# Reading a minibinder's interface with a VOC domain protein

The target is a VOC domain-containing protein from Actinomycetota, and the sequence shown may be one domain of it.

Target sequence: MDVPPPSRTATVHGMDDYPRLLHTVLDTPEVRRLAEFYRQLLGLQYRPGDEPPAEGNDDADWLVLTDAQGDRTLAFQEVDRLERTTWPRPDVPMQMHLDLTVPDRDALETQHRRALDLGAELLLDRTDDPDEPLYVYADPAGHPFCIFVA

Starting design: SLKMYRIEFVGYVLEMEMTDLDLQAILRKIARAKRRAEDIGLPGNEEAYRAFVRERVMKVVARIEREQQ

Every structure and every binding outcome here is a computer prediction, and none comes from an experiment.

The starting design is a 69-residue minibinder that presents two helices to the target. Helix 1 runs along a loop rich in acidic residues, from the target's Arg47 to Asp61, and reaches the target's Trp62 on the adjoining strand and Arg72 in another loop. Helix 2 meets the acidic loop at Asn57 and Asp59.

Each variant is compared with the parent sequence, meaning the best design up to that point. All mutations are in the binder.

## The acidic loop and the target's arginines

Problem: What happens with Leu21→Gln + Arg63→Lys, one mutation in each helix?

Solution: The result is a large predicted loss. In the parent sequence, Leu21 rests against the target's Glu55, while Arg63 lies on the target's Asn57 and forms a salt bridge with Asp59. The variant has no reliable docked position, and because the mutations come together, neither can be singled out.

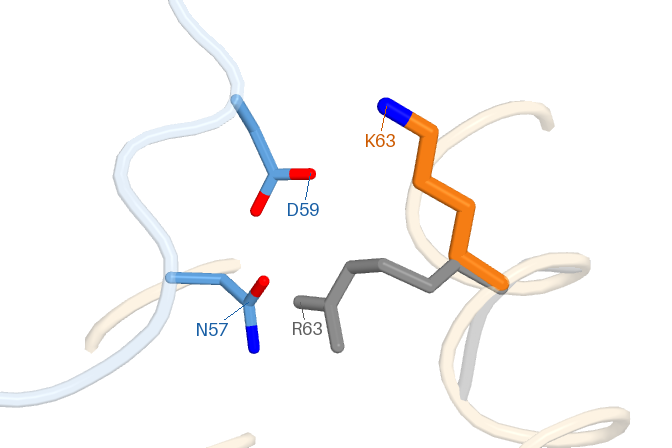
Arg63→Lys near the target's Asn57 and Asp59, with the variant overlaid on the earlier pose; the old side chain is gray, the new one orange and target residues blue. Each close-up shows one of several predicted models, with close polar atoms joined by dashes; a bond that most other predictions lack is treated as absent in the text.

Problem: How does Asp39→Asn, in helix 1, affect the interface?

Solution: The modelled interaction gets much weaker. Asp39 forms salt bridges with the target's Arg47 and Arg72, and both hydrogen-bonds to and packs against Trp62. With asparagine, the binder's placement becomes uncertain. Asparagine keeps nearly the same shape but has no charge, which suggests that the arginines need a negative partner.

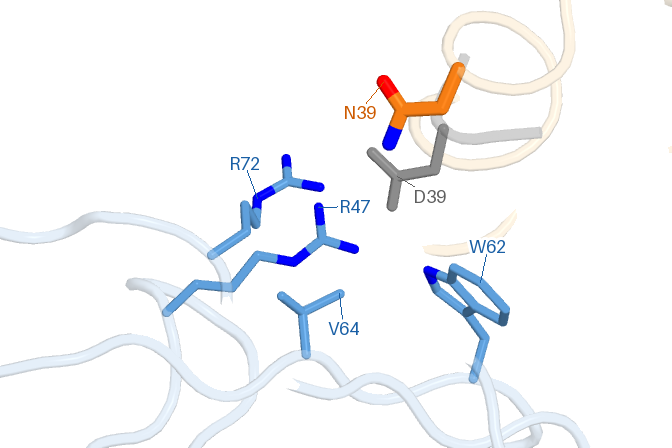
Asp39→Asn with the target's Arg47, Trp62, Val64 and Arg72.

Problem: What follows from Glu67→Arg, near the end of helix 2?

Solution: Predicted binding is far weaker. Glu67 only grazes the target's Asn57, yet the variant cannot be placed with confidence. Extra positive charge might seem to suit an acidic loop, and so faint a contact does not explain the loss.

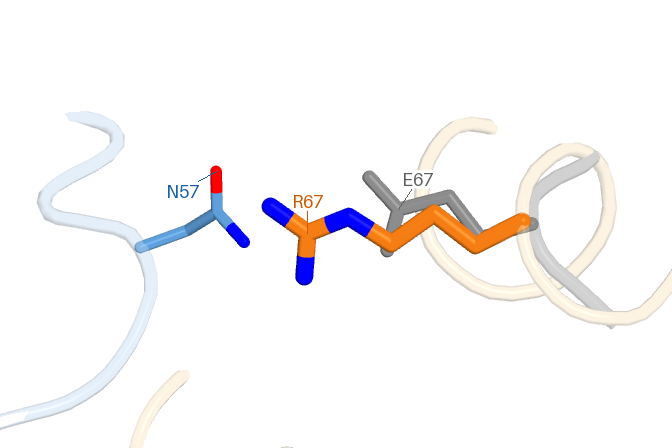
Glu67→Arg beside the target's Asn57, with the variant overlaid on the earlier pose.

Problem: How does the design respond to Arg28→Glu in helix 1?

Solution: The modelled interface deteriorates sharply. Arg28 packs against the target's Pro53 and donates a hydrogen bond to the backbone of Asn57. The variant has no dependable pose. Glutamate is shorter, cannot donate that bond and brings negative charge to an acidic loop, all of which may contribute.

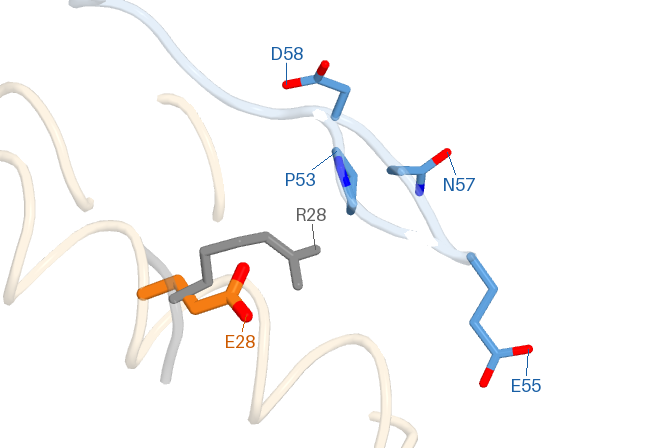
Arg28→Glu with the target's Pro53, Glu55, Asn57 and Asp58.

Problem: What does Arg63→Gln do in helix 2?

Solution: It is expected to reduce affinity greatly, and no clear binding arrangement emerges. Glutamine can form hydrogen bonds, but it cannot replace the salt bridge to the target's Asp59, and it offers less length to lay against Asn57. Polarity alone seems insufficient.

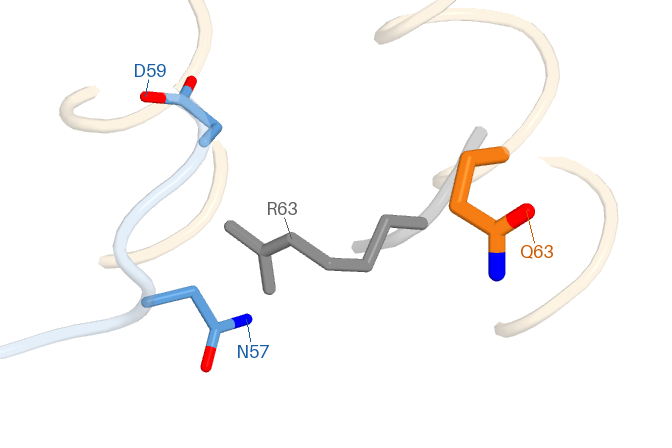
Arg63→Gln with the target's Asn57 and Asp59.

## Trp62 and the neighbouring loop

Problem: What is the effect of Arg36→His in helix 1?

Solution: It brings a large predicted gain, and this variant becomes the parent sequence. Arg36 packs on the target's Trp62 and forms a salt bridge with Asp61. Histidine gives up the bridge but keeps the packing, while the binder's Arg32 gains a hydrogen bond to the backbone of the target's Gly49. A compact, polar ring may fit beside the tryptophan better than a long, flexible side chain.

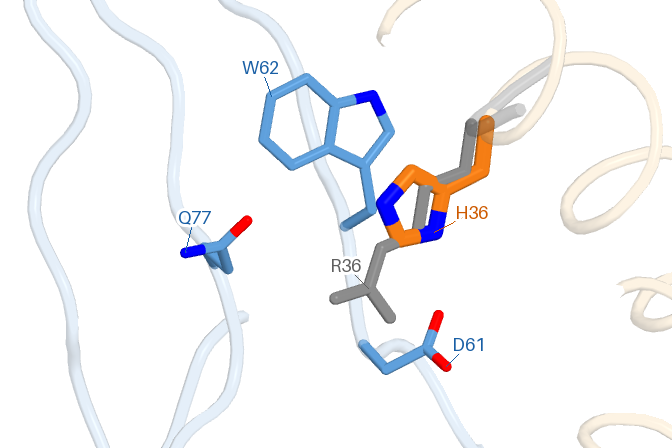
Arg36→His with the target's Asp61, Trp62 and Gln77.

Problem: With His36 in place, how does Arg63→Asn fare?

Solution: Predicted binding is much weaker, and the binder finds no settled position. Asparagine is neutral like glutamine and shorter still. It probably cannot reproduce arginine's packing on the target's Asn57, and it has no charge to pair with Asp59.

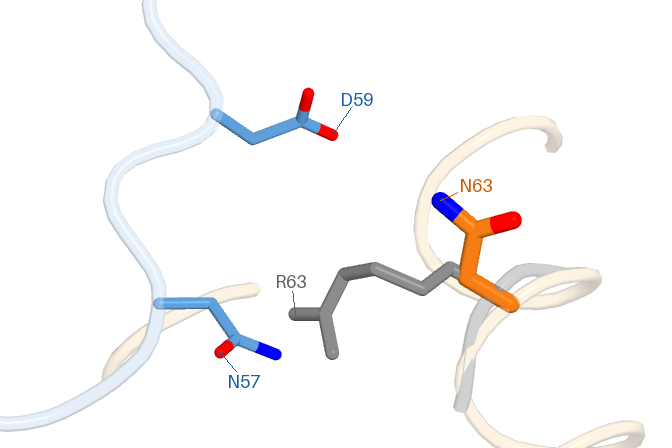
Arg63→Asn with the target's Asn57 and Asp59.

Problem: What comes of Lys29→Met + Arg54→His, in helices 1 and 2 respectively?

Solution: Predicted binding is about the same, so the parent sequence stays. Lys29 hydrogen-bonds to the backbone of the target's Asp59 and pairs with Asp61, whereas methionine packs against both. Position 54 has no lasting contact with either side chain.

Elsewhere, the binder's Arg32 picks up packing on the target's Ala60 but loses its backbone hydrogen bonds to Gly49 and Glu51. The binder's Arg56 also loses a salt bridge it makes with Asp61 in the parent sequence. New packing may offset these polar losses.

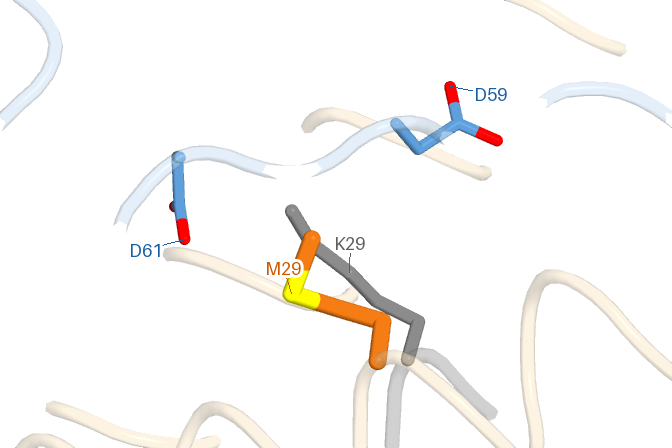
Lys29→Met with the target's Asp59 and Asp61.

## The loop from Pro53 to Asp61

Problem: How does Arg28→Gln change the picture?

Solution: The modelled interaction weakens greatly. Glutamine holds no stable contact with the target, so the packing on Pro53 and the hydrogen bond to Asn57 both disappear. The binder's Arg32 also loses its hydrogen bond to the backbone of the target's Asp58. Since a neutral residue also does poorly, charge repulsion is unlikely to be the whole explanation for glutamate.

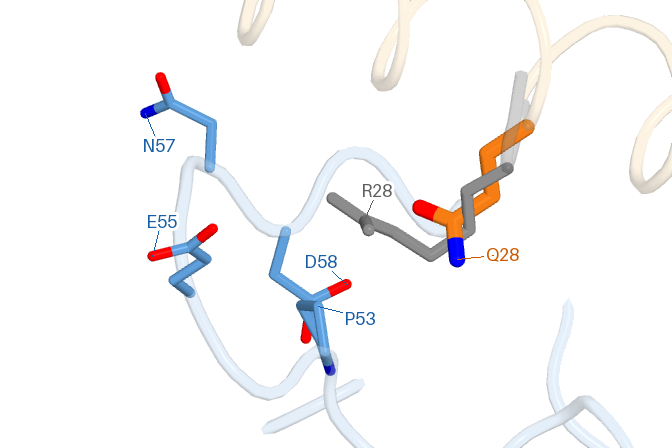
Arg28→Gln with the target's Pro53, Glu55, Asn57 and Asp58.

Problem: What happens when helix 2 carries Val60→Arg?

Solution: A large predicted loss follows. Val60 packs against the target's Asp59, and with arginine the docking is no longer reliable. Although an aspartate could in principle pair with arginine, this spot may have room only for a compact side chain.

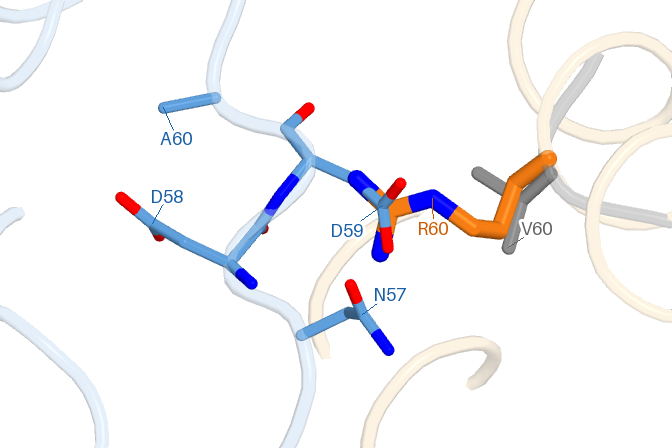
Val60→Arg with the target's Asn57, Asp58, Asp59 and Ala60, the variant overlaid on the earlier pose.

Problem: What does an aromatic side chain do in Arg28→Trp?

Solution: The modelled interface deteriorates markedly. Tryptophan packs on the target's Asp59 and Ala60, leaving the contacts with Pro53 and Asn57 unmade. The binder's Arg32 shifts too: it gains a salt bridge to Asp50 and is no longer close to the target's own Arg32, but loses its backbone hydrogen bonds to Glu51 and Asp58. Bulk apparently cannot stand in for arginine's reach and charged, hydrogen-bonding tip.

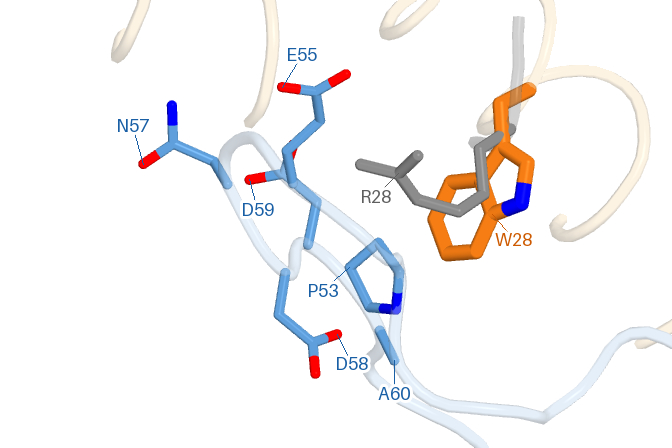
Arg28→Trp with the target's Pro53, Glu55, Asn57, Asp58, Asp59 and Ala60.

Problem: What is the outcome of Arg63→Lys on its own?

Solution: Predicted binding is far weaker, with no trustworthy pose. Lysine keeps the positive charge, so charge alone does not appear to be enough. Together with glutamine and asparagine, it points to arginine's long side chain and flat guanidinium group, which can lie on the target's Asn57 while pairing with Asp59.

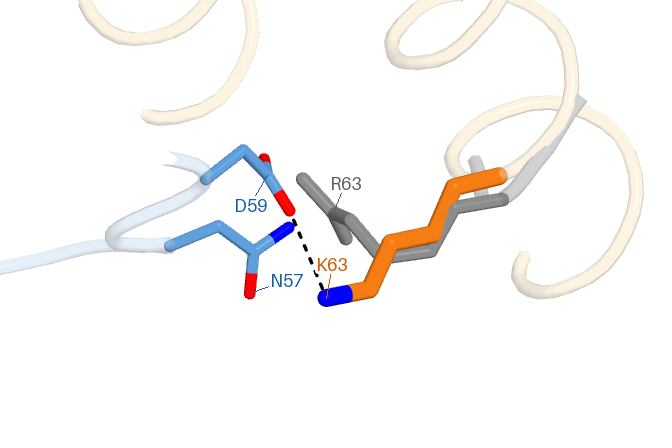
Arg63→Lys with the target's Asn57 and Asp59.

Problem: And what of Lys29→Met alone?

Solution: The modelled interaction is essentially unchanged, and the mutation is not kept. Methionine again swaps lysine's polar contacts for packing on the target's Asp59 and Asp61, and the binder's Arg32 again loses its hydrogen bonds to Gly49 and Glu51. A long side chain seems to serve here with or without a charge.

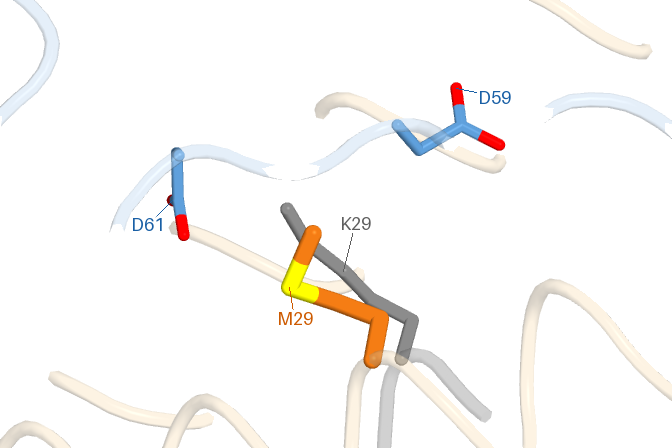
Lys29→Met with the target's Asp59 and Asp61.

Problem: How does Leu21→Val, early in helix 1, compare?

Solution: There is no clear predicted gain or loss, so Leu21 remains. Valine packs on the target's Glu55 as leucine does, and the binder's Arg63 adds a hydrogen bond to Asn57. Either nonpolar side chain appears adequate for this contact.

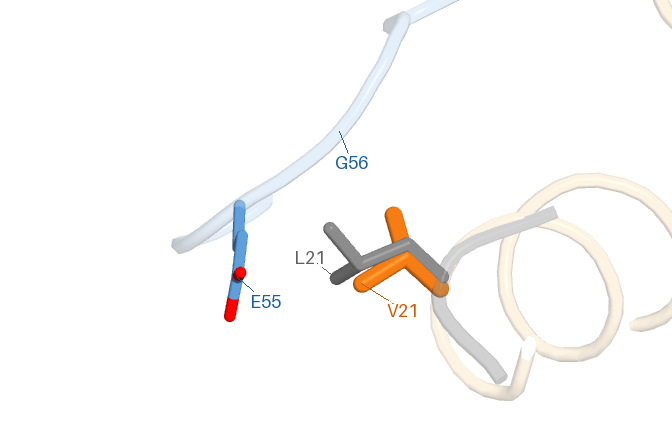
Leu21→Val with the target's Glu55 and Gly56.

## From Arg47 to Trp62 along helix 1

Problem: What results from Arg32→Ala in the binder?

Solution: This mutation is expected to enhance affinity, and it joins His36 in the parent sequence. The binder's Arg32 hydrogen-bonds to the backbone of the target's Gly49, Glu51 and Asp58 and forms a salt bridge with Asp58, but it also sits near the target's positively charged Arg32. Alanine makes no persistent contact.

The binder's Arg35 then trades its backbone hydrogen bond to Pro48 for one to Gly49, packs on Gly49 and forms a salt bridge with Asp50. Relief of repulsion and a better position for Arg35 plausibly outweigh the lost contacts.

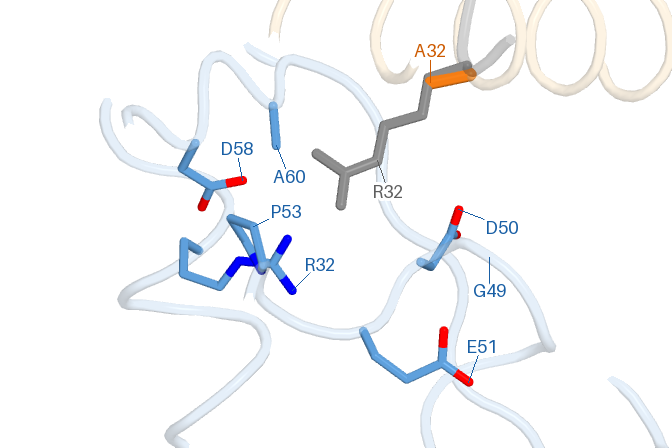
The binder's Arg32→Ala with the target's Arg32, Gly49, Asp50, Glu51, Pro53, Asp58 and Ala60.

Problem: How does the exchange of rings in His36→Phe turn out?

Solution: Predicted binding is weaker. Phenylalanine keeps the packing on the target's Trp62 and also presses against Asp61. A larger, wholly nonpolar ring may be less suited than histidine to the edge of a charged aspartate, even though it touches more of the target.

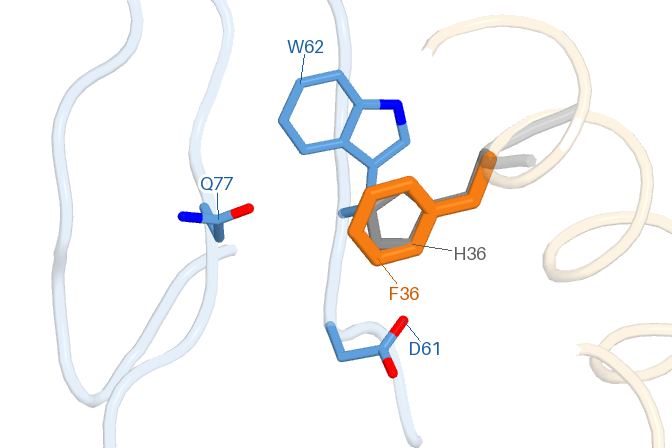
His36→Phe with the target's Asp61, Trp62 and Gln77.

Problem: What does reversing the charge with Arg35→Glu do?

Solution: It causes a large predicted loss. Arg35 packs against the target's Arg47 despite their like charges, and glutamate turns that encounter into a salt bridge. However, it loses the packing and hydrogen bond at Gly49 and replaces attraction to Asp50 with repulsion. The binder's Arg63 gains a hydrogen bond to Asn57, but the contacts with Gly49 and Asp50 seem to matter more.

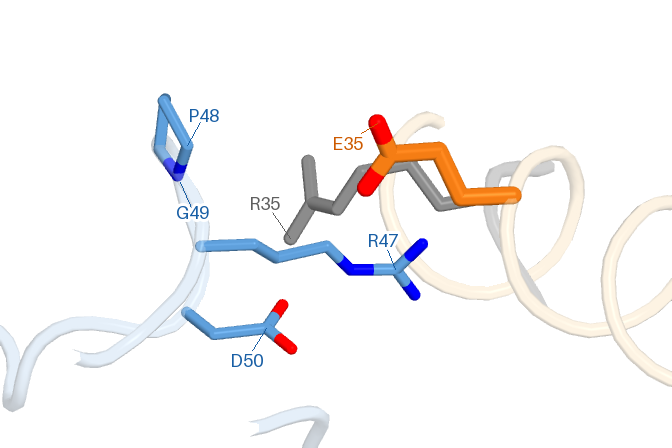
Arg35→Glu with the target's Arg47, Pro48, Gly49 and Asp50.

Problem: What happens with Ile40→Val + Pro43→Ser, in helix 1 and the loop after it?

Solution: The modelled interface improves, and both mutations are carried forward. Ile40 packs on the target's Trp62 in the starting design, but in this parent sequence and the variant neither position keeps a regular contact with the target. The binder's Arg63 gains a hydrogen bond to Asn57, though the same bond appears in variants that bring no predicted gain. The contacts therefore leave the result unexplained, and neither mutation can be credited alone.

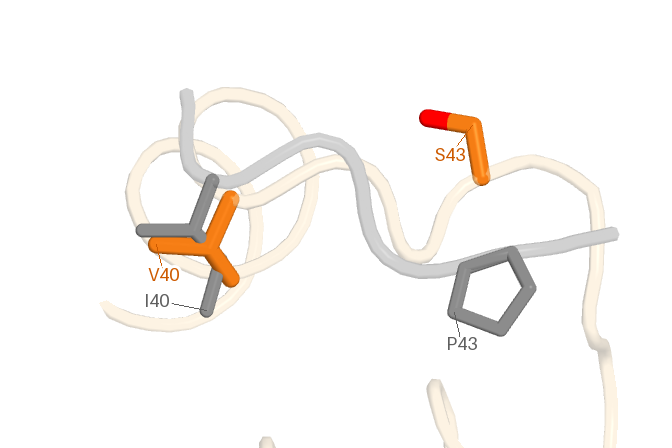
Ile40→Val + Pro43→Ser, with no target residue near enough to be drawn.

## The whole interface

The best design carries Arg32→Ala + Arg36→His + Ile40→Val + Pro43→Ser. Its predicted binding is much stronger than that of the starting design, and its interface is modelled with confidence.

Final design: SLKMYRIEFVGYVLEMEMTDLDLQAILRKIAAAKRHAEDVGLSGNEEAYRAFVRERVMKVVARIEREQQ

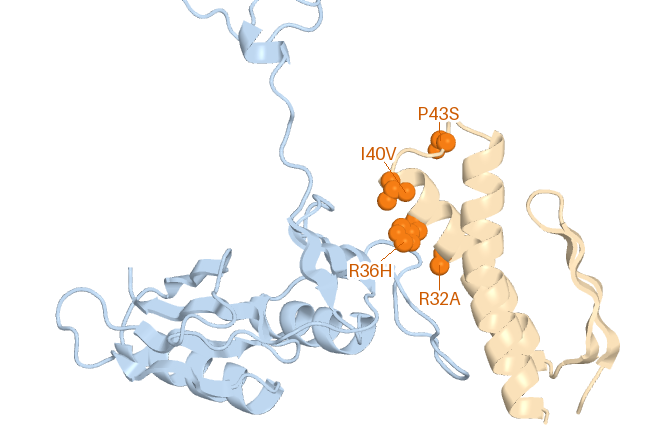
The final complex, with the target pale blue, the binder pale orange and side chains that differ from the start as orange spheres.

The predictions favor a binder that meets the acidic loop with well-placed arginines: Arg28 at the target's Pro53 and Asn57, Arg35 at Gly49 and Asp50, and Arg63 at Asn57 and Asp59. They also favor a negative charge at binder position 39, facing the target's Arg47 and Arg72, and histidine at 36 against Trp62. Alanine is preferred to arginine at binder position 32, and compact valine to arginine at 60. Position 21 accepts leucine or valine, and 29 accepts lysine or methionine. Val40 and Ser43 are supported only as a pair.

The changes to avoid, according to the predictions, are replacing the arginines at 28, 35 or 63, even with lysine at 63, neutralizing Asp39, and putting phenylalanine at 36. Adding arginine at 60 or 67 is also disfavored: acidic as this loop is, it appears to reward positive charge only where the side chain fits.